Interviewer: The target is the NusG-like N-terminal domain-containing protein from Paludibaculum: MQQYPWHAIRTKPHQEQIVAEGLRAKGYEDFFPSYRSRRKWTDRIKFVDLPLFDGYVFVRFDPLKWVPIKSTPGVLQIVWGHISEAEIEGVRRLAAGNLTASPCPYLREGMTVRVRSGPLKGVSGVLDKVKNRYVLVLSVHLLQRSVQVEVDAESVEALT

The starting minibinder is: DEEILKLLYELAEALQELARKYPDKYDAAFVIIEDDGVIIEAFNPNGEIAFELAYPWSELSPDSIRKLIEKIKKEIQ

Predicted complex (target, then binder):
Amino acid sequence: MQQYPWHAIRTKPHQEQIVAEGLRAKGYEDFFPSYRSRRKWTDRIKFVDLPLFDGYVFVRFDPLKWVPIKSTPGVLQIVWGHISEAEIEGVRRLAAGNLTASPCPYLREGMTVRVRSGPLKGVSGVLDKVKNRYVLVLSVHLLQRSVQVEVDAESVEALT
Amino acid sequence: DEEILKLLYELAEALQELARKYPDKYDAAFVIIEDDGVIIEAFNPNGEIAFELAYPWSELSPDSIRKLIEKIKKEIQ
Repeated sequence: MQQYPWHAIRTKPHQEQIVAEGLRAKGYEDFFPSYRSRRKWTDRIKFVDLPLFDGYVFVRFDPLKWVPIKSTPGVLQIVWGHISEAEIEGVRRLAAGNLTASPCPYLREGMTVRVRSGPLKGVSGVLDKVKNRYVLVLSVHLLQRSVQVEVDAESVEALT
Repeated sequence: DEEILKLLYELAEALQELARKYPDKYDAAFVIIEDDGVIIEAFNPNGEIAFELAYPWSELSPDSIRKLIEKIKKEIQ
């Protein structure tokens, strides 16, 4: 059976989790990836979970039946356009691992690679070098937003 | 209308290509579904609106959307 396509939902500031929960309560398949961020306070270190895609929740729905999505509390807008299954699955795998993932500047072009070993095996993305370390960059091109994770150069293989 | 929604996917693709072609002008460009219609919204690299066009549902037809798509594709050339 064909699943409905993924779409991007713009939410009110800091209401991504509330929107995701509201969509789930309506029976939709939602996806709201986050990452653990370290904050240094004057007397301690504190960890917080932040959105990988700030202001967005992803959701599968029938394109012909978008009104219940728009009417969900905390939803501002539906950003119309295709988001591929591979984009969502790559981000899901990145967020689910005990990996140091974070948002990064949008990167459309570069050396396309596939991870050949480890928790991201089979995921494709763009290899980039930041200072003296390599990162795998995954993007949701509709939003022109990217996320990154540190990888070993030996764990990836060129696709082009 | 199913045809309109399908054409709005094509419009979104054309807008992505426009933003990719002119990154000094456009950081992002979106097709936004609202209750009363569709908004096309483009942002410059400063985060300000570069342009915004609003179309009530009553003003949208497959032909009008195809004309928007063609206009955008000509701009990319």

Designer: All structures and outcomes here come from computation, not experiment.

Interviewer: The first candidate carries V31M and D35I. Binder V31, on the first strand, pairs backbones with target W80, while loop residue D35 grazes target W66 and K70. What happens?

Designer: It is a poorer predicted binder, so the starting design remains our reference. M31 keeps the pairing and I35 gains packing, but binder L5 loses its hydrogen bond to target W80 and binder L8 its contact there, which may outweigh the gain.

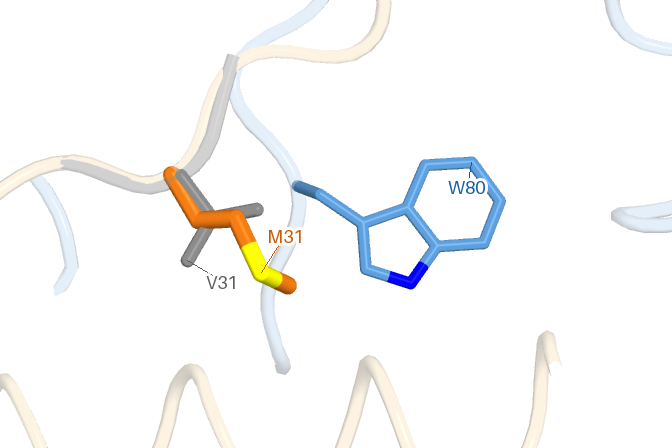
V31M beside target W80, with the old side chain gray, the new one orange and target residues blue. Only one of the repeated predictions is pictured each time, with dashes for its possible hydrogen bonds; a bond that most other predictions lack is treated as absent in the text.

Interviewer: What about I32V, I33Q and I39V, all in strands? I32 touches target Q77, I33 rests against target W66 and W80, and I39 has no lasting contact.

Designer: They are predicted to destabilize the complex greatly. Q33 hydrogen-bonds to target W80, but that residue's links to binder L5 and L8 suffer again. A polar group may suit this aromatic patch poorly here, though no substitution is isolated.

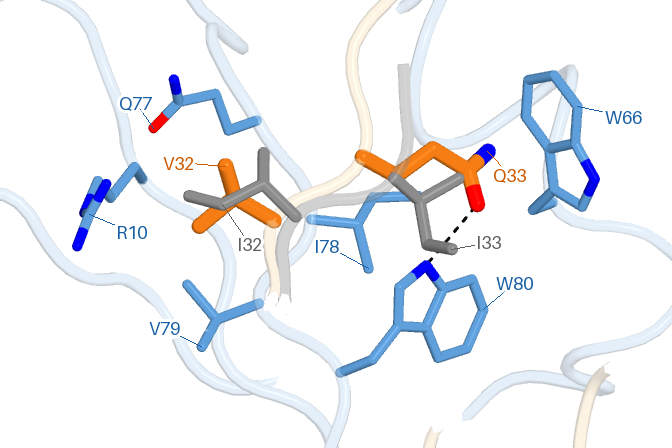
I33Q and I32V with target W66, Q77, V79 and W80.

Interviewer: Suppose I32V and I33Q come with L5M instead? L5, in the first helix, lies against target L64 and W80.

Designer: This is also a much poorer predicted binder. M5 keeps the packing without the backbone hydrogen bond to target W80. Suspicion falls on the shared pair.

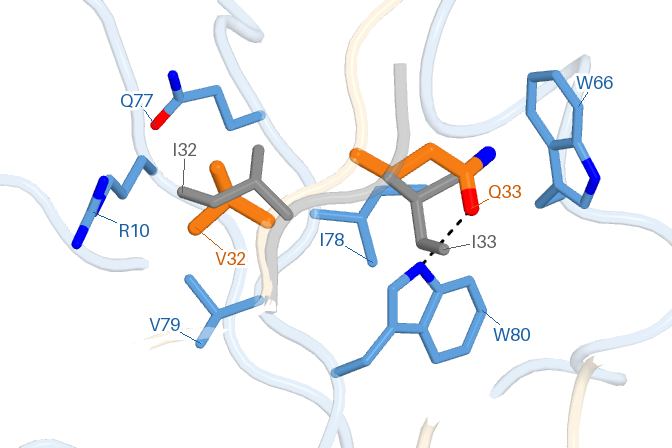
I33Q and I32V near target W66, I78 and W80.

Interviewer: And I32V with S61T, in a loop that makes no steady target contact?

Designer: Predicted binding is essentially unchanged, and the reference stays. V32 touches target V79 as well as Q77. Since valine seems tolerated, I33Q is the likelier cause of those losses.

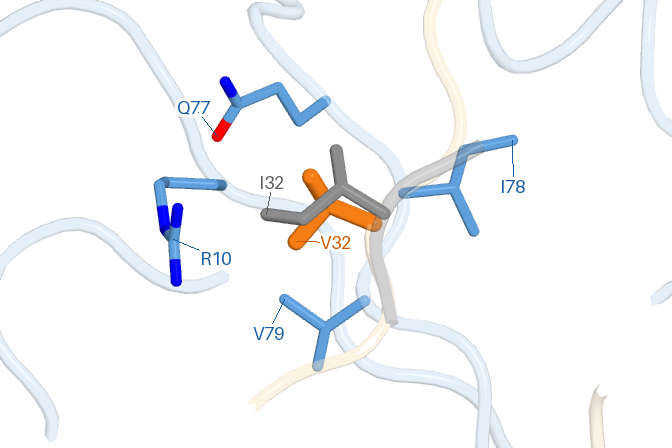
I32V among target R10, Q77, I78 and V79.

Interviewer: Next come Y9F and the loop substitution D35T. Helix residue Y9 hydrogen-bonds to target H7 and contacts target W80, G81 and H82.

Designer: The pair is predicted to destabilize the complex. F9 still packs but lacks the hydroxyl for that bond, a plausible cause given that T35 remains peripheral.

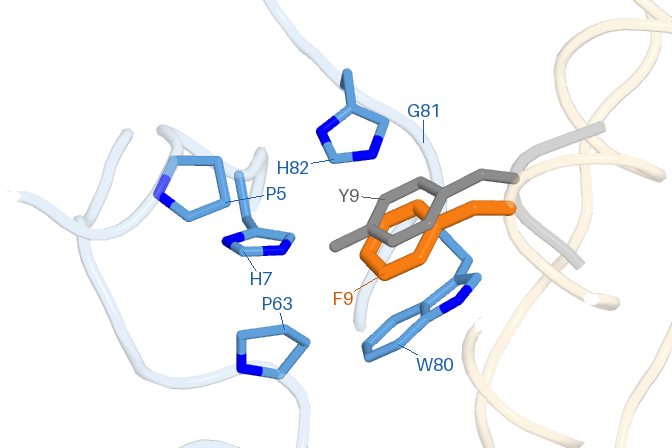
Y9F with target H7, P63, W80 and H82.

Interviewer: What if I32V joins D27K? D27, on the first strand, makes a backbone hydrogen bond to target Q144.

Designer: That gives a better predicted binder, which becomes the reference. K27 only brushes target Q144, and V32 again reaches target V79. The earlier neutral result with I32V points toward D27K, though the contacts do not explain the gain.

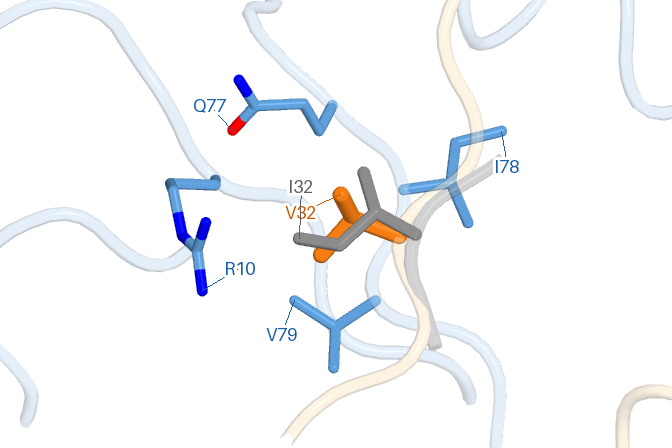
I32V beside target Q77 and V79.

Interviewer: How about Y9S, V31L and E34M? Y9 and V31 both touch target W80, while strand residue E34 hydrogen-bonds to target Q77.

Designer: The candidate is a far poorer predicted binder, with no reliable placement on the target. Losing the tyrosine's ring and hydrogen bond could matter, but there are no trustworthy contacts to interpret.

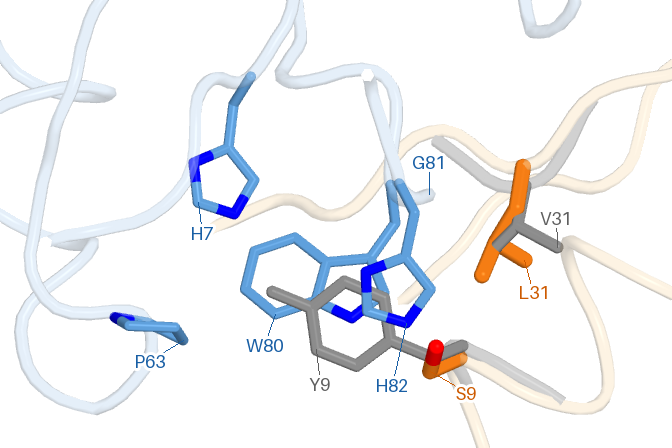
Y9S and V31L, laid onto the reference's pose, near target H7 and W80.

Interviewer: Now take L5M, R20Y and F30I. Helix residue R20 sits against the similarly charged target R108, and strand residue F30 against target L143.

Designer: Together they are predicted to destabilize the complex. M5 preserves its contacts and Y20 removes the charge clash, but I30 touches target V79 instead of L143. The ring's lost reach may be responsible.

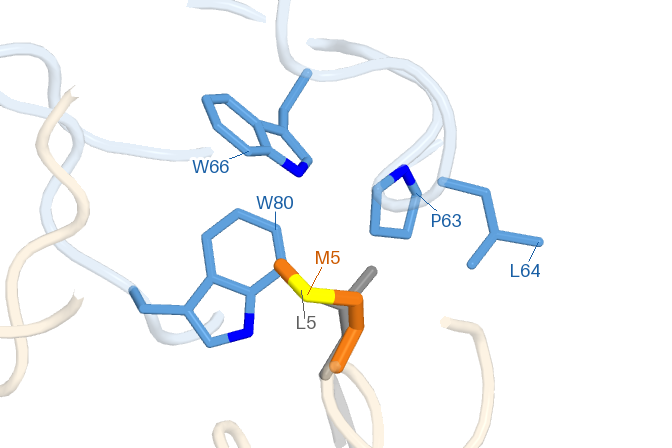
L5M with target P63, L64, W66 and W80.

Interviewer: What do A19G and E41P do? Helix residue A19 skims target Q144, and E41, on the second strand, forms a salt bridge with target R10.

Designer: They make a much poorer predicted binder. Both contacts vanish. Glycine can also loosen a helix and proline disrupt a strand, so the fold may suffer too.

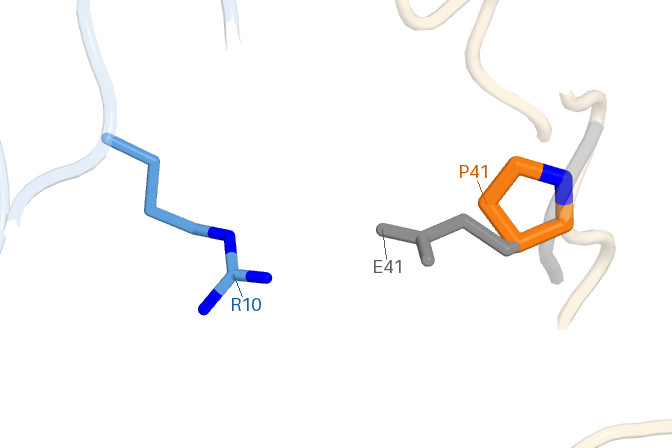
E41P beside target R10.

Interviewer: And A19V at that same spot, together with L5M beside target L64, W66 and W80?

Designer: This pair is predicted to stabilize the complex, and both enter the reference. M5 retains the backbone hydrogen bond to target W80, V19 hardly reaches target Q144, and binder I33 gains packing against target I78. A subtly improved fit is possible, but neither substitution can take sole credit.

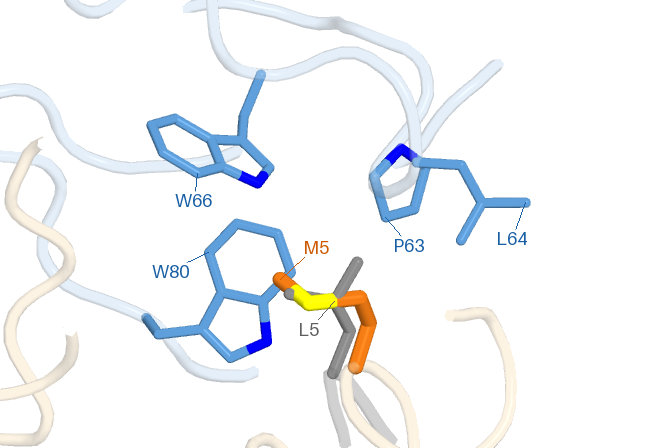
L5M near target L64, W66 and W80.

Interviewer: Consider E34D, E52R and W57F. E34 bonds to target Q77, third-strand E52 has no regular target partner, and loop residue W57 leans on target W66.

Designer: The result is a better predicted binder, so all three carry forward. D34 touches target Q77 without the hydrogen bond, F57 still meets target W66, and R52 finds no partner. These contacts offer no clear explanation.

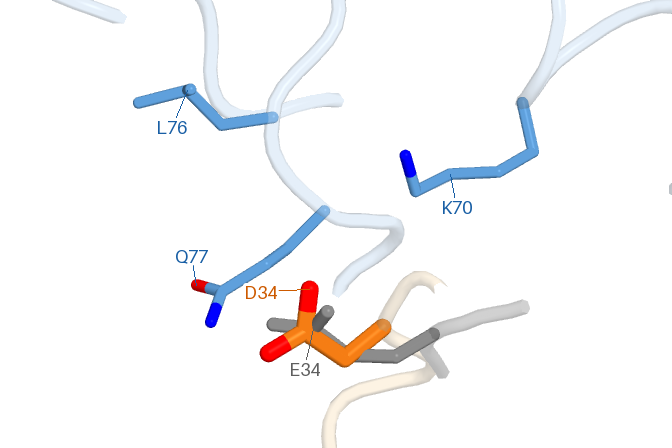
E34D with target K70, L76 and Q77.

Interviewer: What about L8V and F57L? Helix residue L8 contacts target W80, and F57 target W66.

Designer: A large destabilization of the complex is predicted. Both smaller residues still touch their tryptophans, but binder M5 loses its hydrogen bond to target W80. They may cover the rings less fully, and valine is less suited to a helix.

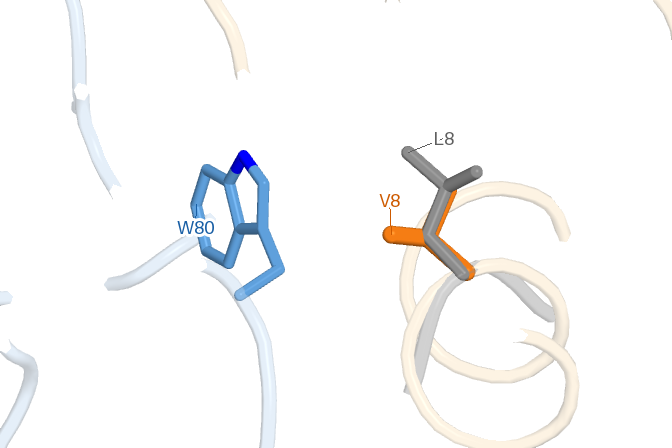
L8V beside target W80.

Interviewer: M5 and I33 both touch target W66 and W80. How do M5I and I33M fare?

Designer: Predicted binding stays about level, so neither is kept. I5 loses the hydrogen bond but meets target P63, L64 and W80, while M33 preserves backbone pairing with target I78. Both sites seem to allow some hydrophobic variation.

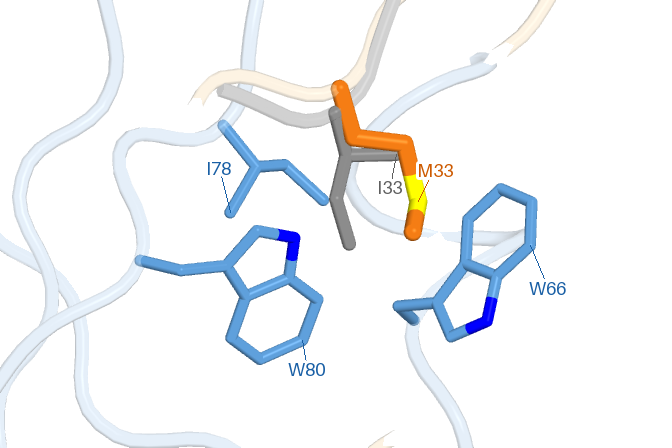
I33M with target W66, I78 and W80.

Interviewer: And M5F with L8F, at two helix positions touching target W80?

Designer: That candidate is a poorer predicted binder. Both rings contact target W80, but position 5 loses its hydrogen bond and binder Y9 leaves target P63. Added bulk may shift the helix.

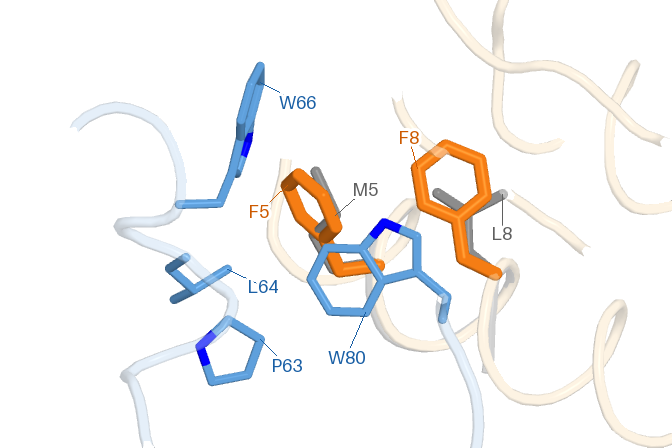
M5F and L8F near target P63, L64, W66 and W80.

Interviewer: Then E2R with F30I? Helix residue E2 touches target L64, and F30 target L143.

Designer: These are predicted to destabilize the complex. R2 keeps its contact, while I30 again trades target L143 for V79. The repetition suggests phenylalanine fits better, although F30I never appears alone.

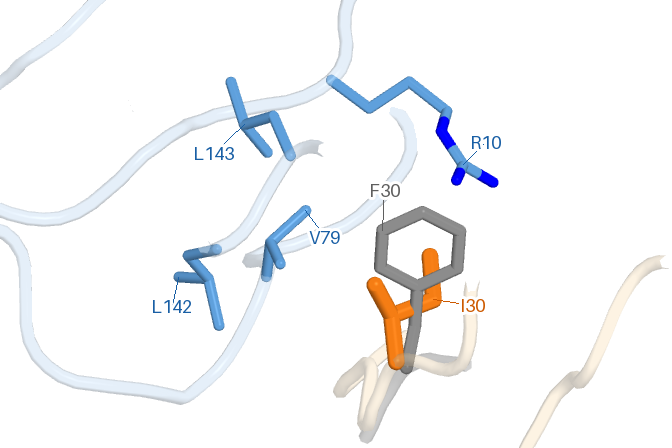
F30I with target R10, V79, L142 and L143.

Interviewer: What happens when I33Q comes with F57Y? Both current residues lie against target W66.

Designer: There is little change in predicted binding, and the reference holds. Y57 keeps that contact. Q33 again bonds to target W80, which loses its bond to binder M5 and its contact with binder L8. Glutamine's cost therefore seems to depend on its surroundings, and the contacts do not show why.

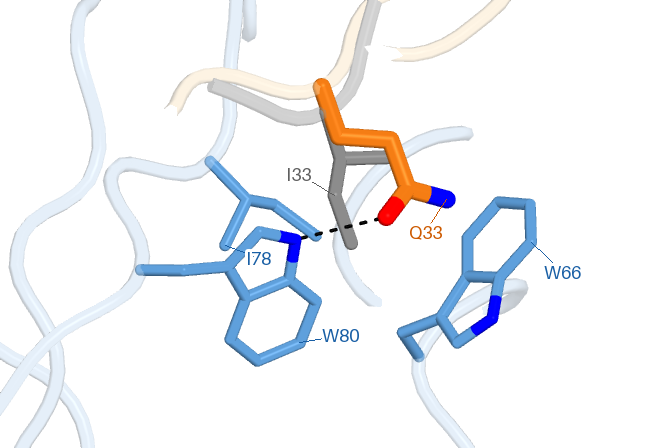
I33Q beside target W66, I78 and W80.

Interviewer: How about V19I and R20K, where the helix grazes target Q144 and meets target R108?

Designer: It is neither a better nor a poorer predicted binder, so the reference stands. I19 settles against target Q144 without evident benefit, and K20 still puts a positive charge by target R108.

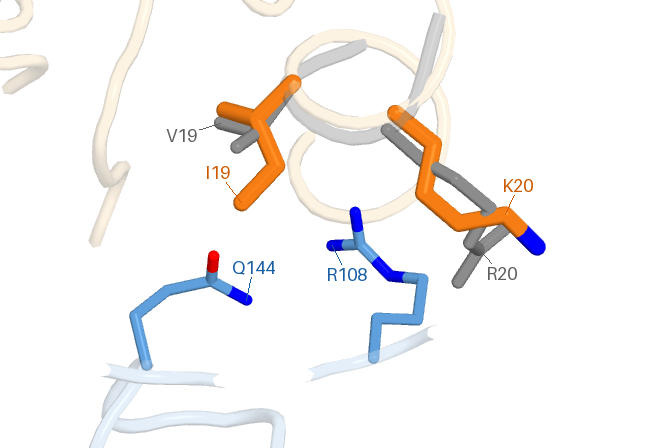
R20K and V19I with target R108 and Q144.

Interviewer: And I33M with E41D? I33 lies on the target's tryptophans, and E41 pairs with target R10.

Designer: They are predicted to destabilize the complex severely. M33 keeps its contacts, but D41 loses the salt bridge and binder M5 its hydrogen bond. Since I33M is tolerated alongside M5I, aspartate's shorter reach is the likelier cause.

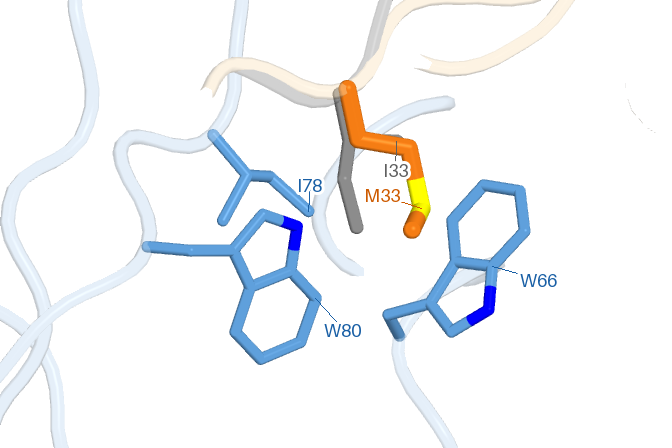
I33M near target W66, I78 and W80.

Interviewer: Which design is best overall?

Designer: The reference carrying L5M, A19V, D27K, I32V, E34D, E52R and W57F, a far better predicted binder than the start: DEEIMKLLYELAEALQELVRKYPDKYKAAFVVIDDDGVIIEAFNPNGEIAFRLAYPFSELSPDSIRKLIEKIKKEIQ

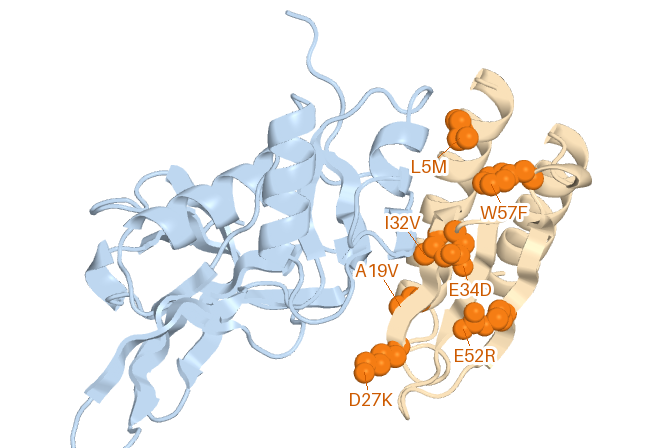
The final complex, with the target pale blue, the binder pale orange and side chains that differ from the start as orange spheres.

Interviewer: What does this target want from a binder?

Designer: The predictions favor a strand whose residues 31 and 33 pair backbones with target W80 and I78, amid hydrophobic cover for target W66 and W80. On the binder, that means methionine or a similar chain at 5, leucine at 8, valine at 31, isoleucine or methionine at 33, and an aromatic ring at 57. They also favor binder Y9 bonding to target H7, binder F30 reaching target L143, and binder E41 bridging to target R10.

They lean against shortening binder residue 41, removing the hydroxyl at 9 or the ring at 30, shrinking 8 and 57 together, and placing rings at both 5 and 8. Glutamine at 33 is risky, though tolerated in one setting. Because the substitutions come in groups, each single-position preference remains an inference.